Interviewer: What is the starting design, and how does it sit on its target?

The target is the CRISPR-associated endoribonuclease Cas2: MEVTYLVIYDITDDSLRNKVSDTLEDYGLERIQYSAFIGRLKRHRLGSLVEDLKTILNSKKATIDEKRNIQIFPLFELNLKTRIIIDANGGRKDGSKKNEEKRSVHIY

The starting design is a 64-residue minibinder: SRYSPRSLLLLQQIADSLREWIEAQNRLAENGEDDPEYRRMRNRAARRARSLNRAFEAEEAAQQ

Designer: Its first helix lies across the target's strands, against L6, I8, I32, I38 and F73. Its second helix meets the target loop around L75, and its N-terminal loop reaches E30. All structures and changes in binding here are predictions, not measurements.

Interviewer: Take R2N/A15M. Binder R2 grazes target G28 and E30, and A15 rests on target L6.

Designer: The pair ranks far worse. N2 skims E30, while M15 spreads over target L6, I8, I32, Q33 and A36. Binder F56 gains L75, but Q12 loses I32 and Q33. Methionine may crowd its neighbor out, though R2N could contribute.

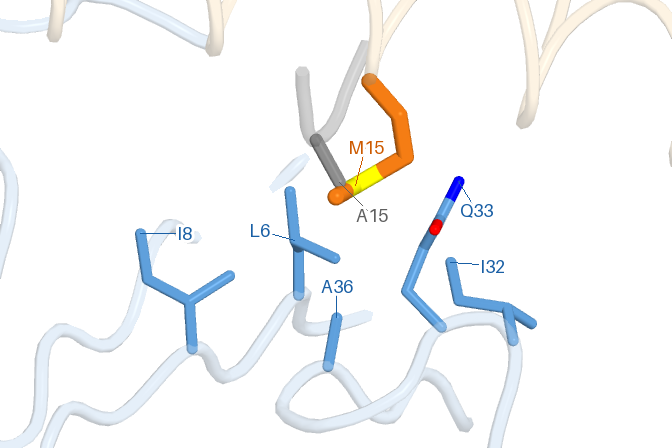
A15M near target L6, I8, I32, Q33 and A36, with the old side chain gray, the new one orange and target residues blue. Dashes in these pictures mark polar contacts in a single prediction; the discussion ignores those that don't recur across predictions.

Interviewer: What about A15S, at that same contact with L6?

Designer: It is expected to hurt badly, and no reliable pose emerges. A hydroxyl probably suits this greasy patch poorly.

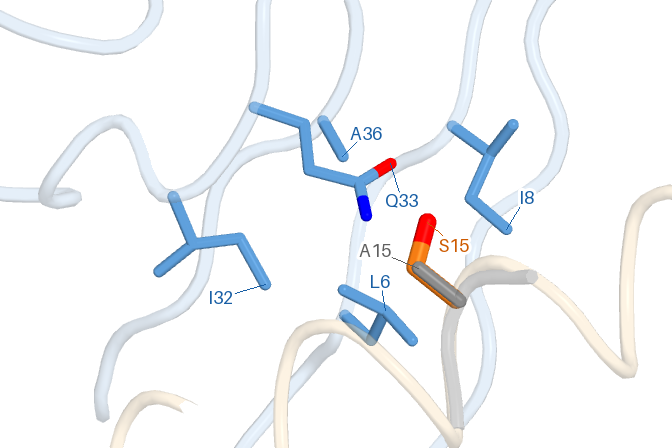
A15S overlaid on the parent's pose, near target L6, I8, I32, Q33 and A36.

Interviewer: In the second helix, binder F56 only brushes target L75. How does F56H fare?

Designer: It is a much poorer predicted binder, with an uncertain placement. So light a contact hardly explains that, though histidine is a more polar neighbor for leucine.

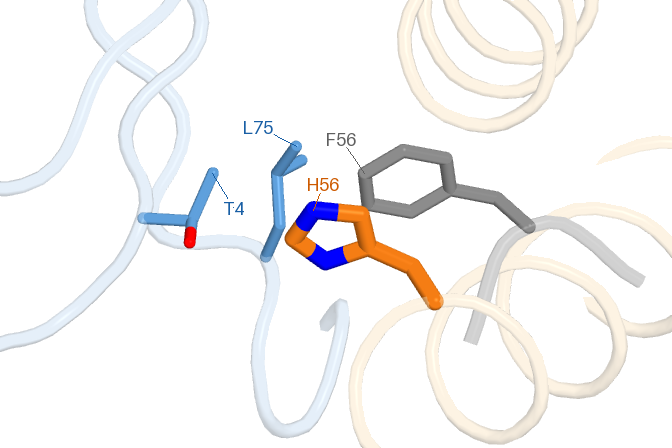
F56H beside target T4 and L75.

Interviewer: Q12R/F56M changes that position too. Binder Q12 packs against target I32 and hydrogen-bonds to its backbone, while its own backbone bonds to Q33.

Designer: This step is far inferior by the score and has no dependable pose. Either the added charge or the lost ring could be responsible.

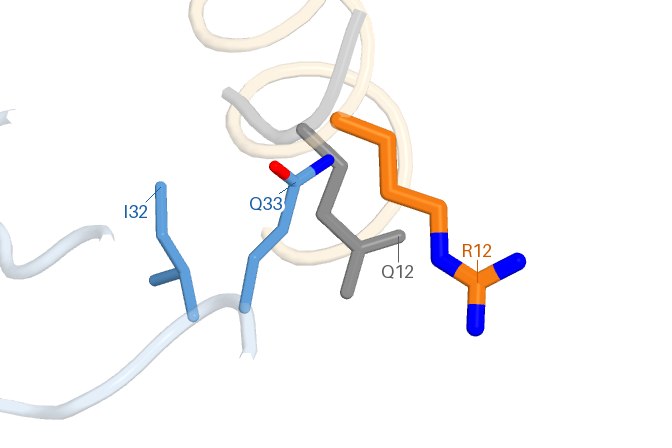
Q12R overlaid on the parent's pose, near target I32 and Q33.

Interviewer: And L18A/N53D? Binder L18 presses on target I8 and F73. N53 bonds to the backbone of target L75 and lies against L75 and L78.

Designer: Together they are predicted to be very damaging, leaving the pose unresolved. Alanine gives up hydrophobic bulk, and aspartate lacks asparagine's side-chain hydrogen-bond donor. Either might matter.

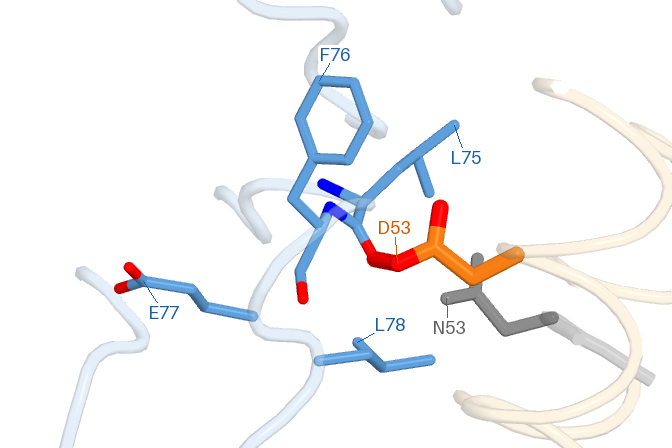
N53D beside target L75, F76, E77 and L78.

Interviewer: Binder A49 makes glancing contact with target L78. What does A49H do?

Designer: It ranks worse. H49 settles against target L80, but that contact may not repay fitting a larger, polar ring beside leucines.

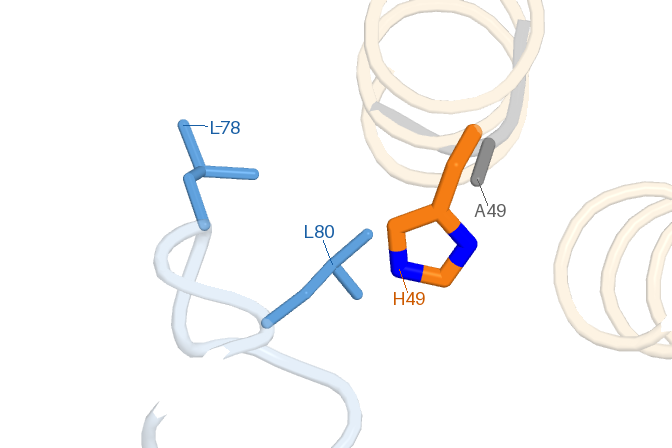
A49H beside target L78 and L80.

Interviewer: Consider L11A/Q12F. Binder L11 covers target I38, and Q12 holds I32 and Q33.

Designer: Predicted binding falls sharply, and no trustworthy pose remains. Alanine would cover less of I38, and phenylalanine's side chain cannot hydrogen-bond to the I32 backbone. The effects can't be separated.

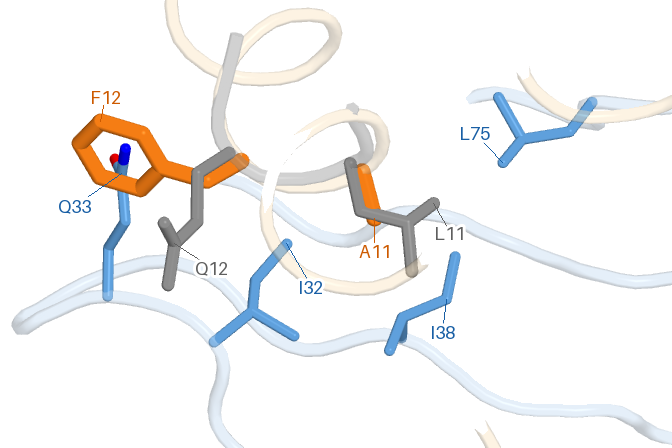
L11A/Q12F overlaid on the parent's pose, near target I32, Q33, I38 and L75.

Interviewer: In Y3V/W21L, binder Y3 starts against target I38, and W21 against L80 and R83.

Designer: The result is a far poorer predicted binder that finds no clear placement. Both mutations remove broad aromatic surfaces, plausibly leaving gaps.

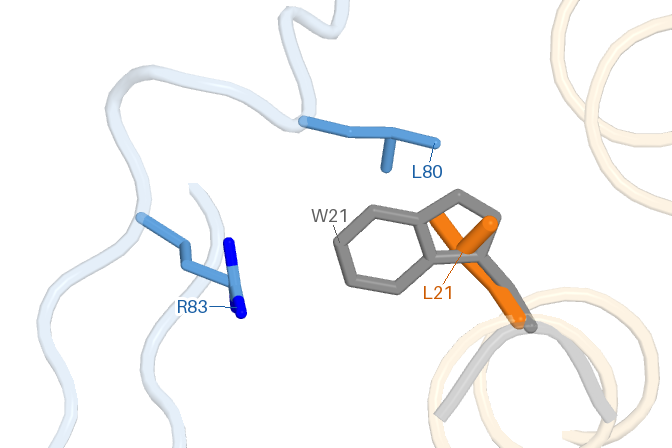
W21L overlaid on the parent's pose, near target L80 and R83.

Interviewer: What happens with N53L, where the asparagine touches L75 and L78 and bonds to the L75 backbone?

Designer: It is expected to hurt severely, and the pose becomes uncertain. Leucine has a similar size but no polar group. With the aspartate variant, this suggests the amide's hydrogen bond matters.

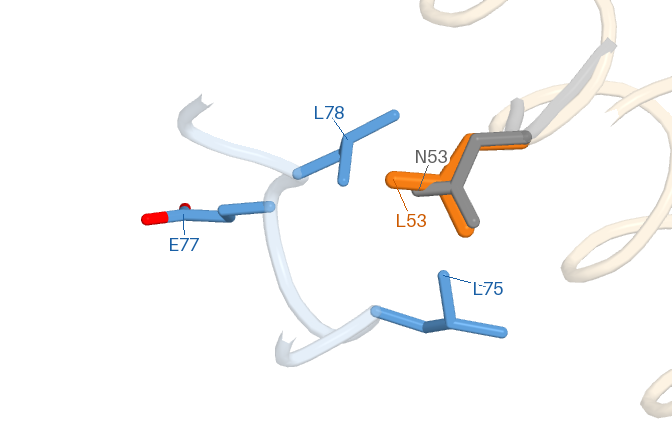
N53L overlaid on the parent's pose, near target L75, E77 and L78.

Interviewer: Binder S1 hydrogen-bonds to target E30. How about S1T?

Designer: That ranks much worse. T1 merely grazes E30, and binder Y3 loses I38. The extra methyl may shift the loop.

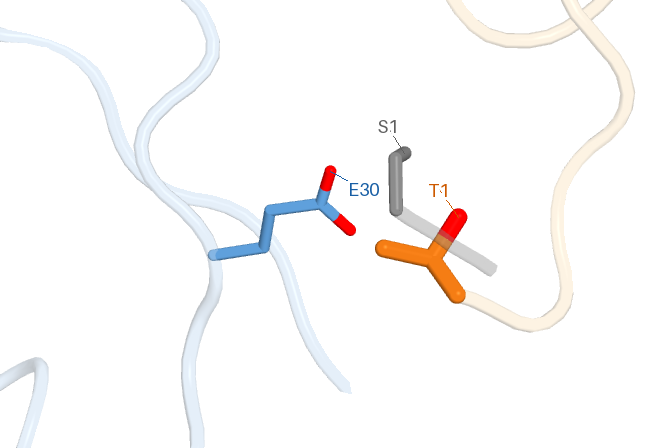
S1T beside target E30.

Interviewer: Y3F removes the hydroxyl from the ring lying on target I38.

Designer: It is predicted to be advantageous and becomes the parent sequence. F3 contacts I38 and R40. Binder F56 now packs against T4 and L75, and E60 forms a salt bridge with R40, although L8 loses I32. The less polar ring may seat more closely, drawing in the second helix.

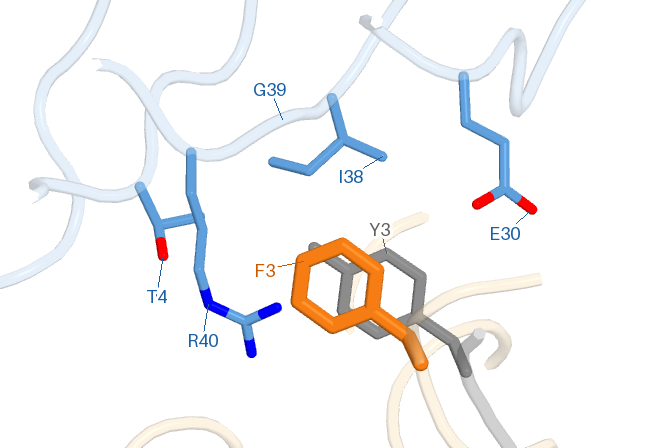
Y3F among target T4, E30, I38, G39 and R40.

Interviewer: On that parent, what about R2Q/R50Q? Binder R2 skims target E30 and R40, and R50 skims L78 and L80.

Designer: The pair is far inferior by the score, without a reliable pose. Those faint contacts don't explain it, though losing positive charge might contribute.

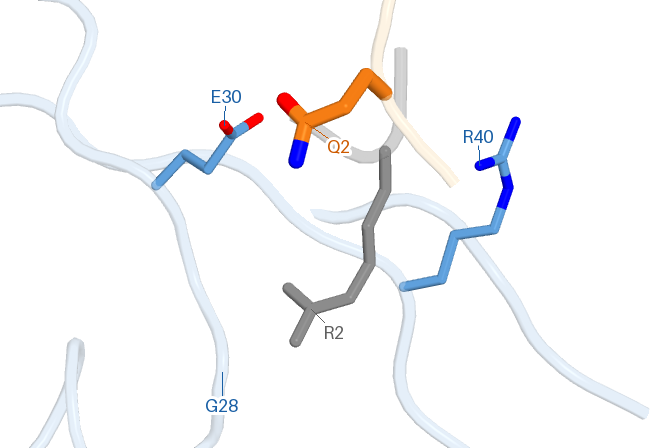
R2Q near target G28, E30 and R40.

Interviewer: Then A46L/F56Y. Binder A46 is just within reach of target L80, and F56 sits on T4 and L75.

Designer: This is expected to hurt greatly, and the placement is unclear. Both side chains grow, so crowding is possible at either site.

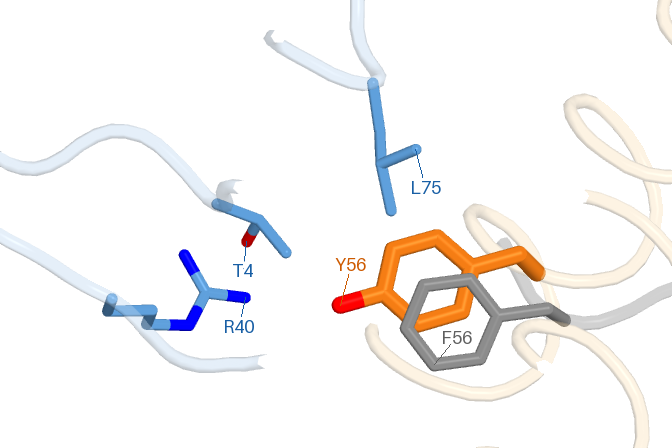
F56Y near target T4, R40 and L75.

Interviewer: And Q12R/R50Q, changing the contact with target I32 and Q33 and the light one with L78 and L80?

Designer: It ranks far worse, again with no dependable pose. Each mutation has appeared in another poor pair, but neither appears alone.

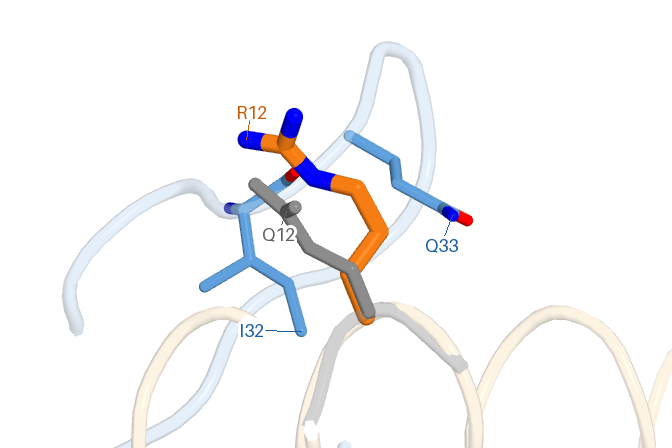
Q12R overlaid on the parent's pose, beside target I32 and Q33.

Interviewer: Q12R/E37P alters the same I32 and Q33 contact, along with binder E37, a second-helix residue with no steady target contact.

Designer: It is a better predicted binder, and both mutations join Y3F in the parent sequence. R12 keeps glutamine's packing and hydrogen bonds, P37 stays clear of the target, and binder R2 gains a backbone bond to E30. Proline might stabilize the start of its helix, but neither mutation can take sole credit. Since arginine can fit here, suspicion for its earlier pairings shifts toward F56M and R50Q.

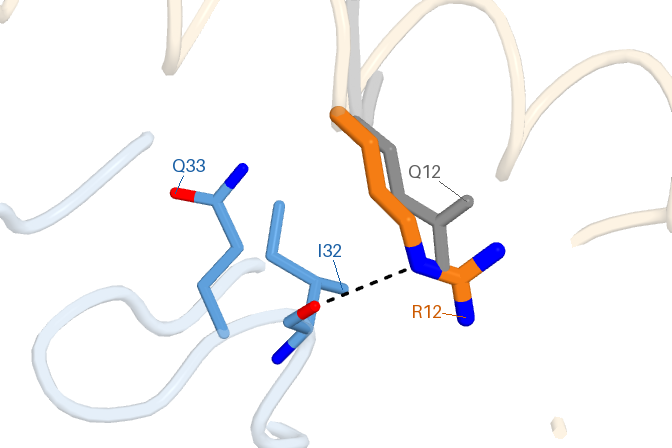
Q12R beside target I32 and Q33.

Interviewer: What of L18Q/E57Q? Binder L18 lies on target I8 and F73, and E57 bonds to the backbone of target E77.

Designer: The step is predicted to be highly damaging, with no convincing pose. Glutamine brings polarity into a hydrophobic contact, and neutralizing E57 may weaken its bond. Either could be the cause.

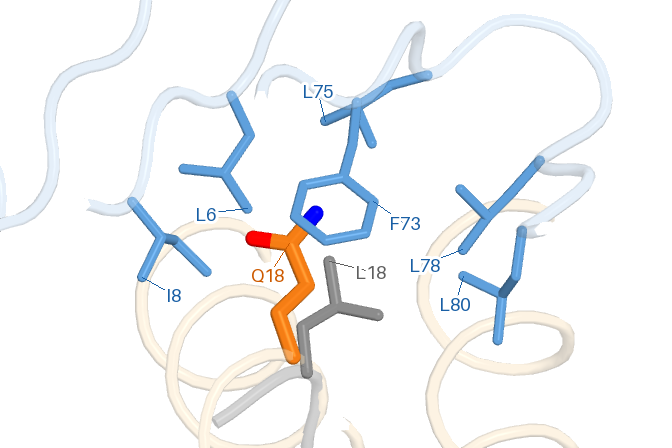
L18Q overlaid on the parent's pose, near target L6, I8, F73, L75, L78 and L80.

Interviewer: How does F56Y do alone, replacing the ring on target T4 and L75?

Designer: It is predicted to be tolerated, ranking about level, so the parent sequence stays. Y56 packs against T4 and hydrogen-bonds to it but loses L75, perhaps an even trade. That points toward A46L in the earlier pair, although the parent differed.

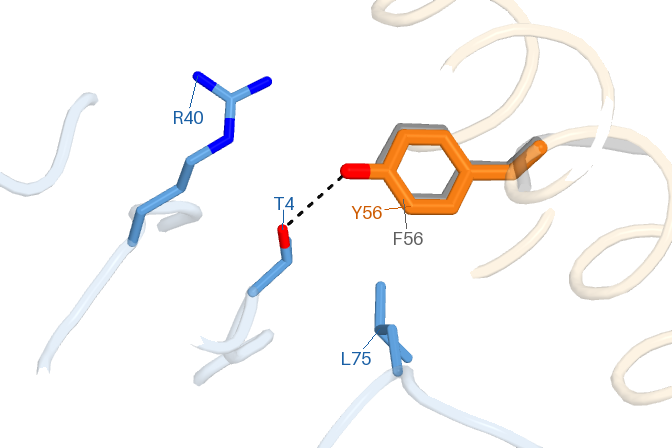
F56Y beside target T4, R40 and L75.

Interviewer: Which design is best overall?

Designer: Y3F/Q12R/E37P, which ranks far better than the start and has a confidently predicted interface: SRFSPRSLLLLRQIADSLREWIEAQNRLAENGEDDPPYRRMRNRAARRARSLNRAFEAEEAAQQ

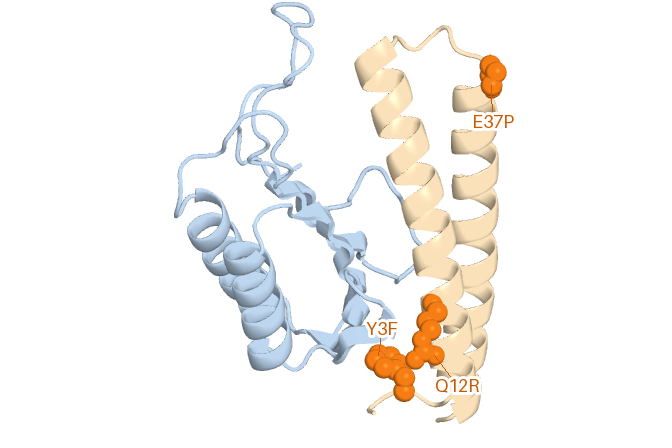
The final complex, with the target pale blue, the binder pale orange and the side chains that differ from the start as orange spheres.

Interviewer: So what does this target want from a binder?

Designer: The predictions favor nonpolar cover for its strands: binder F3 and L11 on target I38, a small A15 on L6, and L18 and I22 on I8 and F73. They also favor keeping W21 against target L80 and R83, and phenylalanine or tyrosine at binder position 56 by T4.

Polar contacts surround that core. Binder S1 bonds to target E30, R12 and R19 to the backbones of I32 and S35, and D16 to Q33. Binder N53 and E57 bond to the backbones of target L75 and E77, and E60 pairs with R40. Some of these roles rest on the modelled structure alone.

On the binder, the predictions argue against serine at 15, histidine at 49 or 56, threonine at 1 and losing the amide at 53. Less certainly, since these changes come in pairs, they discourage bulk at 15 or 46, shrinking the hydrophobic side chains, making 18 polar and removing R50.